# An antibody Fv against a Brachyspira PTS system component

The target is the PTS system IIabc component from Brachyspira, possibly a single domain of it.

Target sequence: MELNYKKIAEDILSKVGKDNIESLSFCATRLRFIVKNREQIKDAEVEKIEGVTGVFYNSGQYQVVLGKNVKDVYDEIAKLGVTTL

Starting Fv, numbered sequentially along each chain: VH: EVQLVESGGGVVQPGGSLRLSCAASGFTFDDFIMSWIRQAPGKGLEWVSGIFYSGKNTYYRDSVKGRFTISRDNSRKTLYLQMNSLRAEDTAVYYCARERSTTTPEGDEAYWGQGTTVTVSS VL: DIVMTQTPLSLPVTPGEPASISCRSNQDDEEGYLEEMLEWYLQKPGQSPRLLIYKASNRASGVPDRFSGSGAGTDFTLRISRVEAEDVGVYYCMQMEELPATFGQGTKVDIK

Co-folded model of the target and the binder:
């Protein structure tokens, strides 16, 4: 119970912008967002979120590294009404 | 024009310490992952350490963990590498690098400084 | 850590002929994520390294079209369609999909 996945999910959505997200998928370690406006996202603010260990923008995706916690955070984000793939 | 200028290299005995600096200009420093890469004489490139935008998240190659500390001062646009407990195998040219990662054509490029030389010898 | 293995380590070439360099990872990448962060660098004699290829196949700004990258999964290739004298140097692949980032050992391309 070291990490609050709901809080992390809410913080990520706050910094990425819920209305800025077209879709979300994930891989073994990263959340992968398709976003409408990449430039509105402040990378350092997302990077500071507890549980986040890196941030990349690549292949048209905004990627948030969560490592082993990715599935749990993904599930919480999906509950908040983000379109998932 | 992107510029990365390393400094702080020198000659030091085994067990000694050095602090490398990299002054950055010509780009929004906070928007980039920064790293140190080294090259021992006659050898290949070796990624040493990297640091994300805010300075919170850092990564190291195993051989330097616990001895080297990467940091950044975003207000001064400066990257640092504190090197402690230096060993002969740390002898190399150390490059400051701006990693490729942004939404602009400027960010599709990785930039490297000219390097600063660290020599660890008794 | 992901280990990147380059072959060959030394590649003597005749100007005008093609050259190929292989880079292979020790980890399976069936989802294709390694290629998203797979780069090729050239270090010419006496110079700092310069990015040639990013995302396995995209040429960086100012890189001639005789350079091309390809590959997926664990196997990546840099190809020079017609080697020129200015292409001499050491070529490195690098991955940054998993941190710490890792370079291949380098391939020294020389004119014979």
């Amino acid at each position: 119970m070291e990490l609050n996945y709901k809080k992390i999910a809410e913080d990520i959505l706050s910094k990425v912008g819920k209305d800025n997200i077209e879709s979300l998928s994930f891989c073994a370690t990263r959340l992968r967002f398709i976003v409408k406006n990449r430039e509105q996202i402040k990378d350092a603010e997302v990077e500071k979120i507890e549980g986040v260990t890196g941030v990349f923008y690549n292949s048209g995706q905004y990627q948030v590294v969560l490592g082993k916690n990715v599935k749990d955070v993904y599930d919480e984000i999906a509950k908040l009404g983000v379109t998932t793939l | 024009e992107v510029q990365l200028v390393e400094s702080g290299g020198g000659v030091v005995q085994p067990g000694g310490s050095l602090r490398l600096s990299c002054a950055a200009s010509g780009f929004t420093f906070d928007d980039f992952i920064m790293s140190w890469i080294r090259q021992a004489p006659g050898k290949g490139l070796e990624w040493v350490s990297g640091i994300f935008y805010s300075g919170k998240n850092t990564y190291y190659r195993d051989s330097v963990k616990g001895r080297f500390t990467i940091s950044r001062d975003n207000s001064r646009k400066t990257l640092y590498l504190q090197m402690n407990s230096l060993r002969a195998e740390d002898t190399a040219v150390y490059y400051c690098a701006r990693e490729r990662s942004t939404t602009t054509p400027e960010g599709d490029e990785a930039y490297w400084g000219q390097g600063t030389t660290v020599t660890v010898s008794s | 850590d992901i280990v990147m293995t380059q072959t060959p380590l030394s590649l003597p070439v005749t100007p005008g002929e093609p050259a190929s360099i292989s880079c292979r990872s020790n980890q399976d990448d069936e989802e294709g994520y390694l290629e998203e962060m797979l780069e090729w660098y050239l270090q010419k004699p006496g110079q700092s390294p310069r990015l040639l290829i990013y995302k396995a196949s995209n040429r960086a700004s100012g890189v001639p079209d005789r350079f091309s990258g390809s590959g997926a999964g664990t196997d990546f290739t840099l190809r020079i369609s017609r080697v020129e004298a200015e292409d001499v140097g050491v070529y490195y692949c690098m991955q940054m999909e998993e941190l710490p980032a890792t370079f291949g050992q380098g391939t020294k391309v020389d004119i014979k």

Nothing here rests on measurement; every structure and every effect on binding is predicted.

## The heavy CDR-H2 loop at target E47

On this prediction, heavy S54R would make binding much weaker than in the starting design. The serine hydrogen-bonds to target E47 through both backbone and hydroxyl, and rests against target K48. With arginine, no reliable pose emerges. Its charge might seem to suit the glutamate, but the long side chain probably cannot fit where the serine sits.

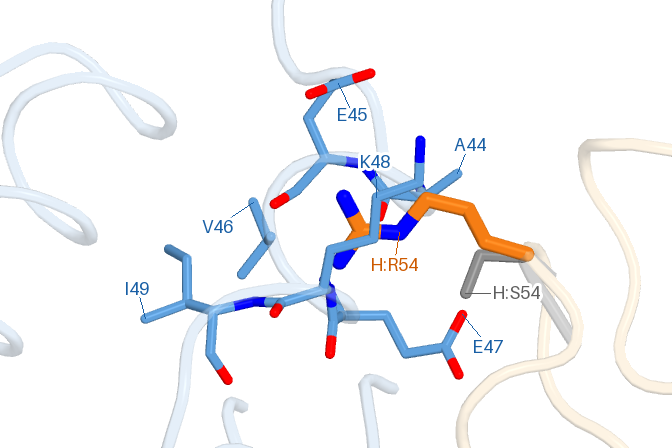
Heavy S54R laid onto the earlier design's pose near target A44, E47 and K48, with the old side chain gray, the new one orange and target residues blue. Each close-up shows one of several predicted models, with close polar atoms joined by dashes; only those that persist from model to model count as bonds in the text.

Heavy N57F is predicted to be strongly affinity-reducing. The asparagine lies against target E47 and T53, hydrogen-bonding to the E47 side chain and the backbones of E47 and V52. The variant cannot be placed with confidence, perhaps because a rigid ring is too bulky so near the target's main chain.

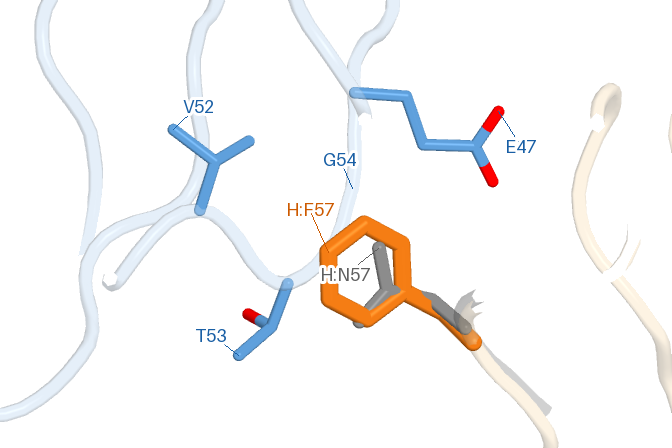
Heavy N57F beside target E47, V52, T53 and G54.

## Light-chain loops and the flank of CDR-H2

If heavy Y59L/light Y33Q were made, binding would probably be compromised. Heavy Y59 hydrogen-bonds to target T53, whereas leucine finds no lasting partner. Light Y33 covers target C27 and R32, whereas glutamine only grazes target S59. Light E36 also loses its polar contacts, and new ones from heavy T102 and light E31 apparently fail to compensate. Either mutation could be responsible.

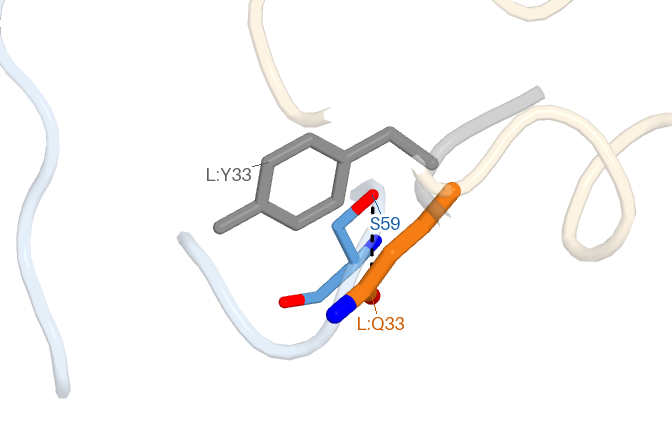
Light Y33Q near target S59, with the old binder laid onto the new pose.

With light E31D/E36D, the Fv is expected to bind better, and this variant becomes the incumbent. Both CDR-L1 acids shorten by a methylene. Light residue 31 still only brushes target C27. Light residue 36 keeps its backbone hydrogen bond to target N58, but trades a salt bridge to target R32 and a hydrogen bond to Q63 for a hydrogen bond to S59. These contacts do not readily explain the gain, and neither mutation can be credited alone.

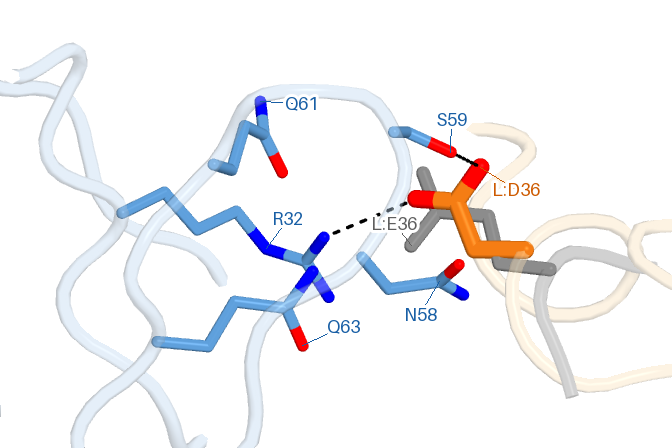
Light E36D among target R32, N58, S59 and Q63.

Heavy K56D would, by this prediction, make binding far weaker than the incumbent's. The lysine stretches along target E47 and K48 and donates hydrogen bonds to the backbones of K48 and I49. Aspartate yields no dependable complex. It cannot donate those bonds, and its charge probably repels target E47.

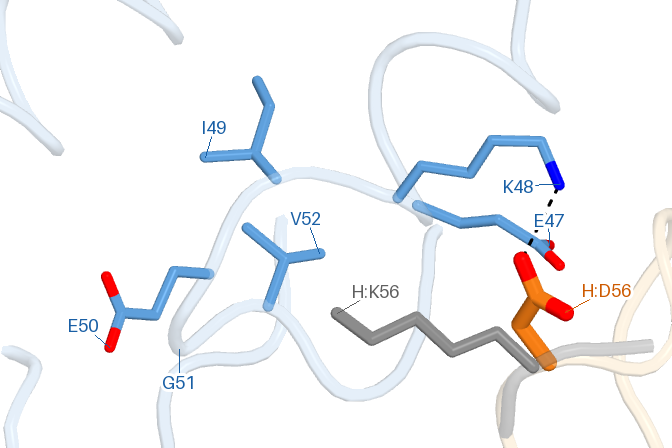
Heavy K56D near target E47, K48 and I49.

Light M37W/M96Q is computed to reduce affinity sharply. Both methionines touch target F56. Tryptophan retains the contacts of light M37 with target F56 and N58, but the glutamine hardly reaches F56. The salt bridge from light E97 to target R30 also goes, as do CDR-H3 contacts with target R38 and Y57. Added bulk, lost hydrophobic packing or both may shift the interface.

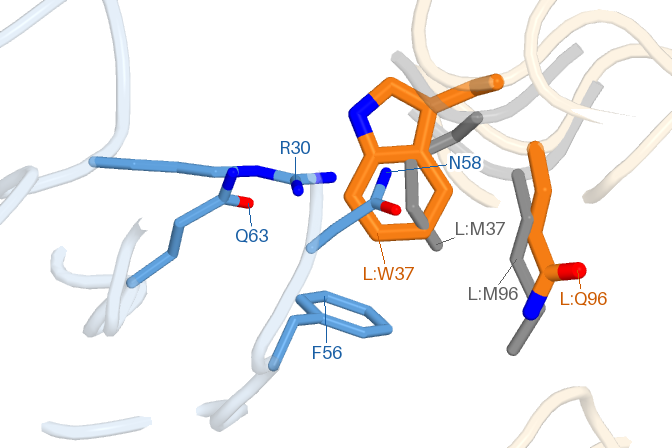
Light M37W/M96Q around target R30, F56 and N58.

## CDR-H2 across the helix and strand

Were heavy Y53N made, binding would probably be severely compromised. The tyrosine lies against target D43 and A44 in the helix and V55 in the strand, and hydrogen-bonds to the V55 backbone. The variant has no convincing pose; asparagine is probably too short to span these elements.

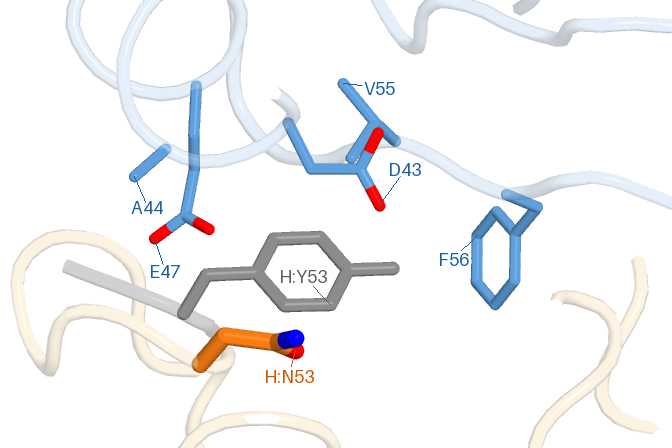
Heavy Y53N facing target D43, A44, E47 and V55.

If heavy G55A/Y59R is made, the Fv is predicted to bind much worse. Heavy G55 scarcely meets target E47, while heavy Y59 hydrogen-bonds to the backbone and side chain of target T53. No trustworthy complex remains to inspect. The turn may need glycine's conformational freedom, or arginine may substitute poorly for tyrosine.

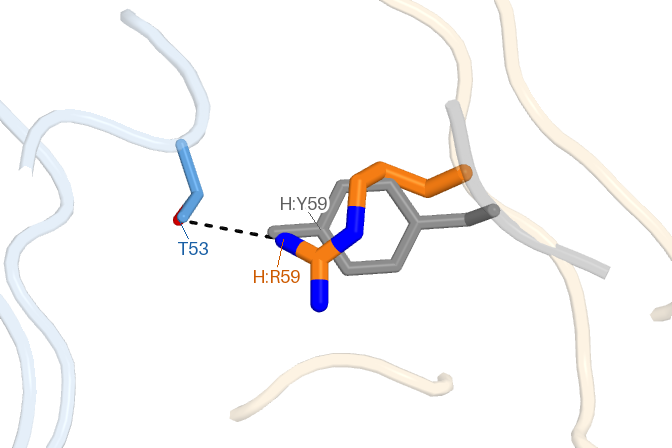
Heavy Y59R next to target T53.

On this prediction, heavy S54K/light M37D would weaken binding greatly. It replaces the hydroxyl that bonds to target E47 and puts a charge where methionine lies on target F56. The variant's placement is uncertain. Lysine may crowd the helix as suspected for arginine, though burying aspartate against an aromatic ring could also be costly.

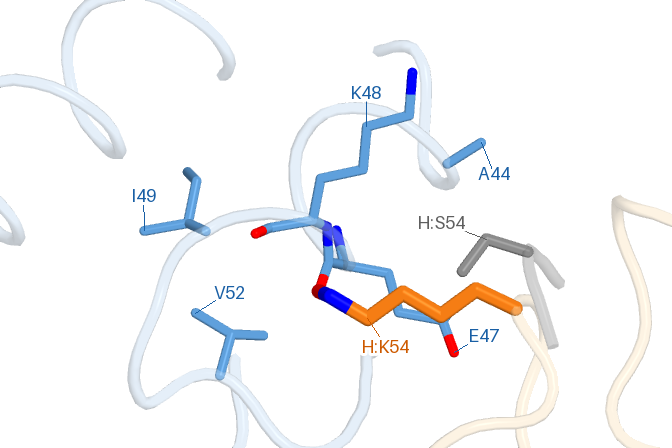
Heavy S54K near target A44, E47 and K48.

## The strand around target F56 and Y57

Heavy T102S/light D36Q is modelled as affinity-reducing. In CDR-H3, the threonine hydrogen-bonds to the backbone of target Y57; serine instead leans on Y57 and bonds through its own backbone to target R38. Light Q36 touches target S59 but lacks the aspartate's hydrogen bonds to N58 and S59. Losing polar contacts on either chain could account for the decline.

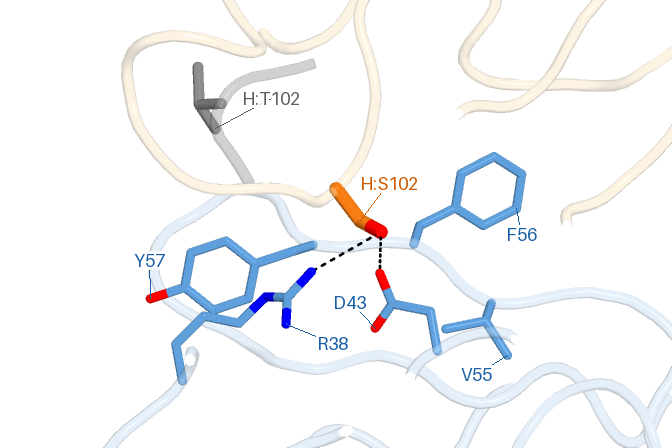
Heavy T102S near target R38 and Y57, with the old binder laid onto the new pose.

If heavy F52N were made, binding would probably suffer badly. The phenylalanine covers target E47, G54, V55 and F56, and without it the Fv finds no well-defined position. Glycine leaves the strand's surface exposed, which plausibly suits a broad ring much better than a small amide.

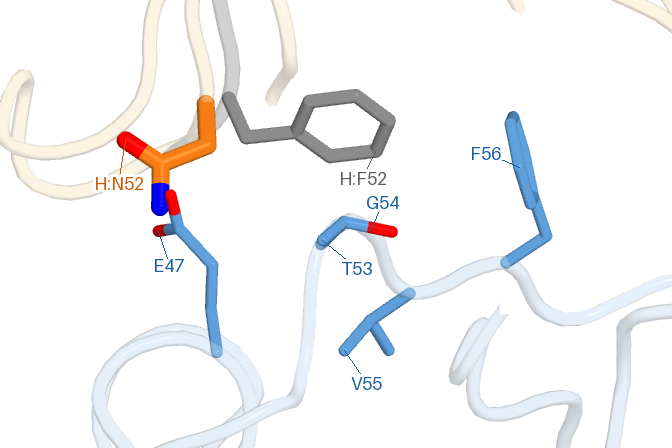
Heavy F52N laid onto the earlier design's pose, by target E47, G54, V55 and F56.

## The target's arginine pair and the E47 site

With light E97W, the Fv is expected to bind worse. This CDR-L3 glutamate forms salt bridges with target R30 and R32, whereas tryptophan keeps only the backbone hydrogen bond to R30. Light Y33 also leaves target C27, and light D36 loses its bond to target N58. Lost charge pairing is the likeliest cause.

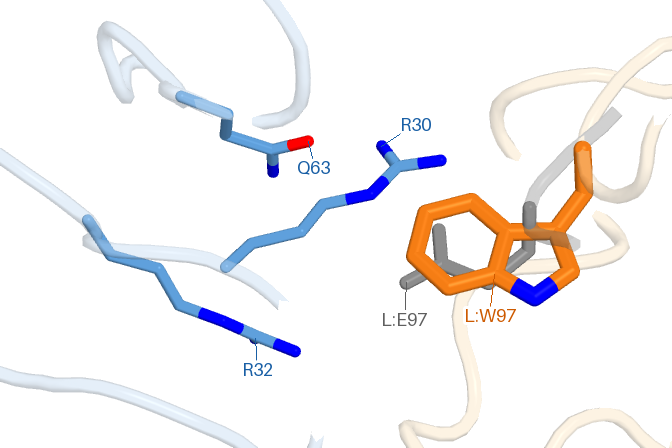
Light E97W beside target R30, R32 and Q63.

On this prediction, heavy N57L would make binding stronger, and it joins light E31D/E36D in the incumbent. Leucine gives up the asparagine's side-chain hydrogen bonds but preserves the backbone bond to target E47 and the packing against E47 and T53. Given the phenylalanine result, size and shape seem to matter more here than polarity.

The effects spread across the interface. Heavy S54, K56 and Y59 give up some contact with target K48, I49 and T53, respectively. Meanwhile light E30 settles against target T29, and light D31 gains hydrogen bonds to the backbones of target A28 and T29. Part of the benefit may therefore come from a better seating of CDR-L1.

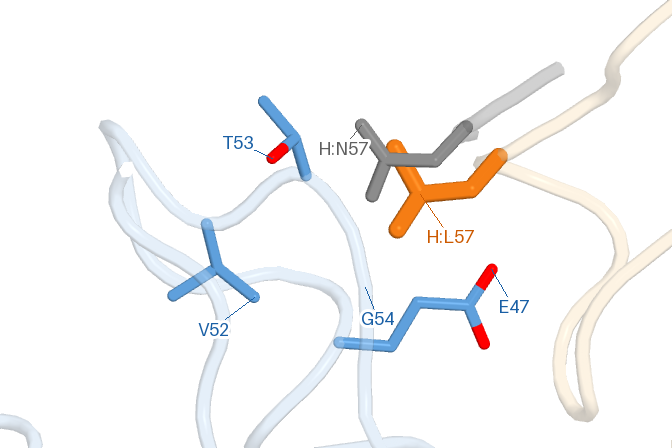
Heavy N57L beside target E47, V52, T53 and G54.

Light E97V is predicted to be affinity-reducing against the new incumbent. The backbone bond to target R30 again survives while the salt bridges to R30 and R32 disappear, and light E30 comes away from target T29. That both a small and a large neutral residue fall short points to the missing charge.

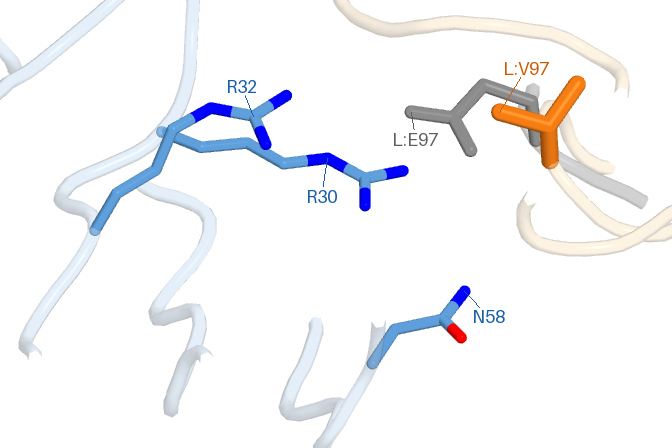
Light E97V near target R30, R32 and N58.

Were heavy S54R/L57A made, binding would probably be heavily impaired. The serine's hydroxyl bond to target E47 and the leucine's bulk against E47 and T53 are both removed, and no credible pose results. Heavy S54R was already very damaging alone, so it may suffice here; shrinking a nearby side chain does not rescue it.

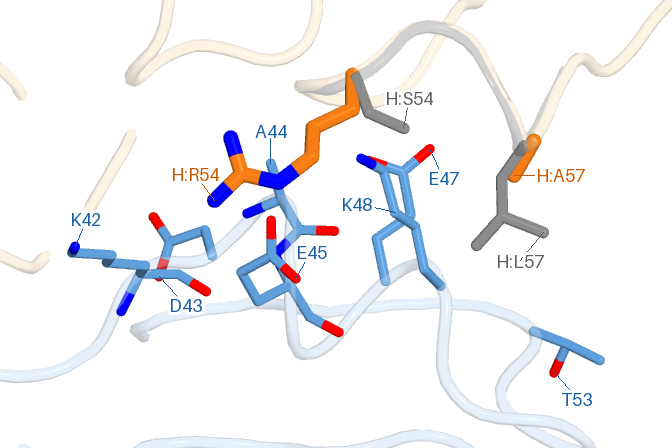
Heavy S54R/L57A laid onto the earlier design's pose, near target A44, E47, K48 and T53.

## CDR-H3 and CDR-L1

If heavy T103P/light Y33L is made, the Fv is expected to bind about equally well, and the incumbent stays. Proline maintains the threonine's packing against target R38 and Y57 and adds E39, while leucine only skims target R32, where the tyrosine rested. Both positions may be tolerant, or a gain may offset a loss.

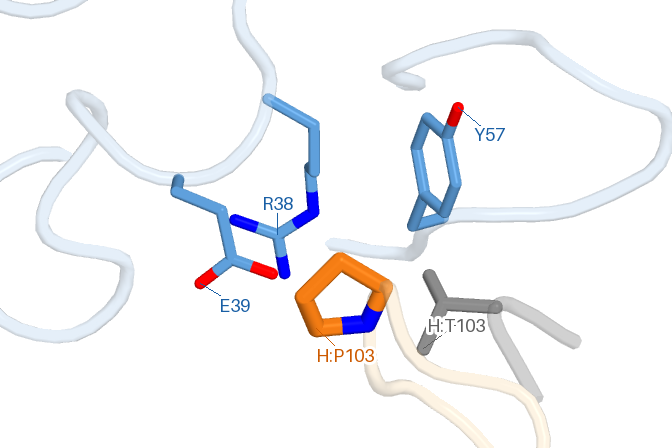
Heavy T103P against target R38, E39 and Y57.

Heavy T103M/light D31M would, on this prediction, make binding far weaker. Heavy M103 holds target Y57 but loses R38. In the incumbent, light D31 hydrogen-bonds to target A28 and T29 and forms a salt bridge with R30; methionine retains only the contact with target C27. Heavy K56 and light E30 also lose packing. Removing the aspartate's polar network is a plausible cause, although the pair does not isolate it.

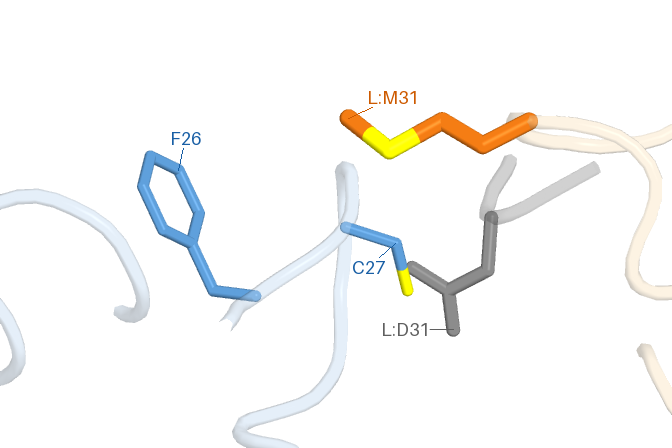
Light D31M near target F26 and C27, with the old binder laid onto the new pose.

## The whole interface

The best design carries heavy N57L with light E31D/E36D. It is predicted to bind far better than the starting Fv, with moderate confidence in the modelled interface.

Final sequence: VH: EVQLVESGGGVVQPGGSLRLSCAASGFTFDDFIMSWIRQAPGKGLEWVSGIFYSGKLTYYRDSVKGRFTISRDNSRKTLYLQMNSLRAEDTAVYYCARERSTTTPEGDEAYWGQGTTVTVSS VL: DIVMTQTPLSLPVTPGEPASISCRSNQDDEDGYLEDMLEWYLQKPGQSPRLLIYKASNRASGVPDRFSGSGAGTDFTLRISRVEAEDVGVYYCMQMEELPATFGQGTKVDIK

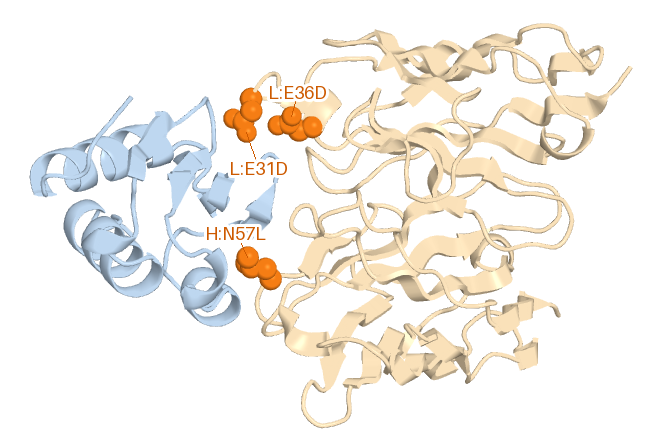
The final complex, with the target pale blue, the binder pale orange and side chains that differ from the start as orange spheres.

The predictions favor a closely fitted CDR-H2 around target E47 and the strand from T53 to F56. That means aromatics at heavy 52 and 53, a small hydrogen-bonding residue at heavy 54, lysine at heavy 56 and a medium aliphatic side chain at heavy 57. With evidence only from paired mutations, they also favor retaining heavy G55 and Y59, and the light-chain methionines by target F56.

Around target R30 and R32 they favor acids: glutamate at light 97 most clearly, and aspartates at light 31 and 36 as a pair. The changes they discourage are long basic side chains at heavy 54, an acid at heavy 56, phenylalanine at heavy 57, small amides replacing the rings at heavy 52 and 53, and loss of the charge at light 97.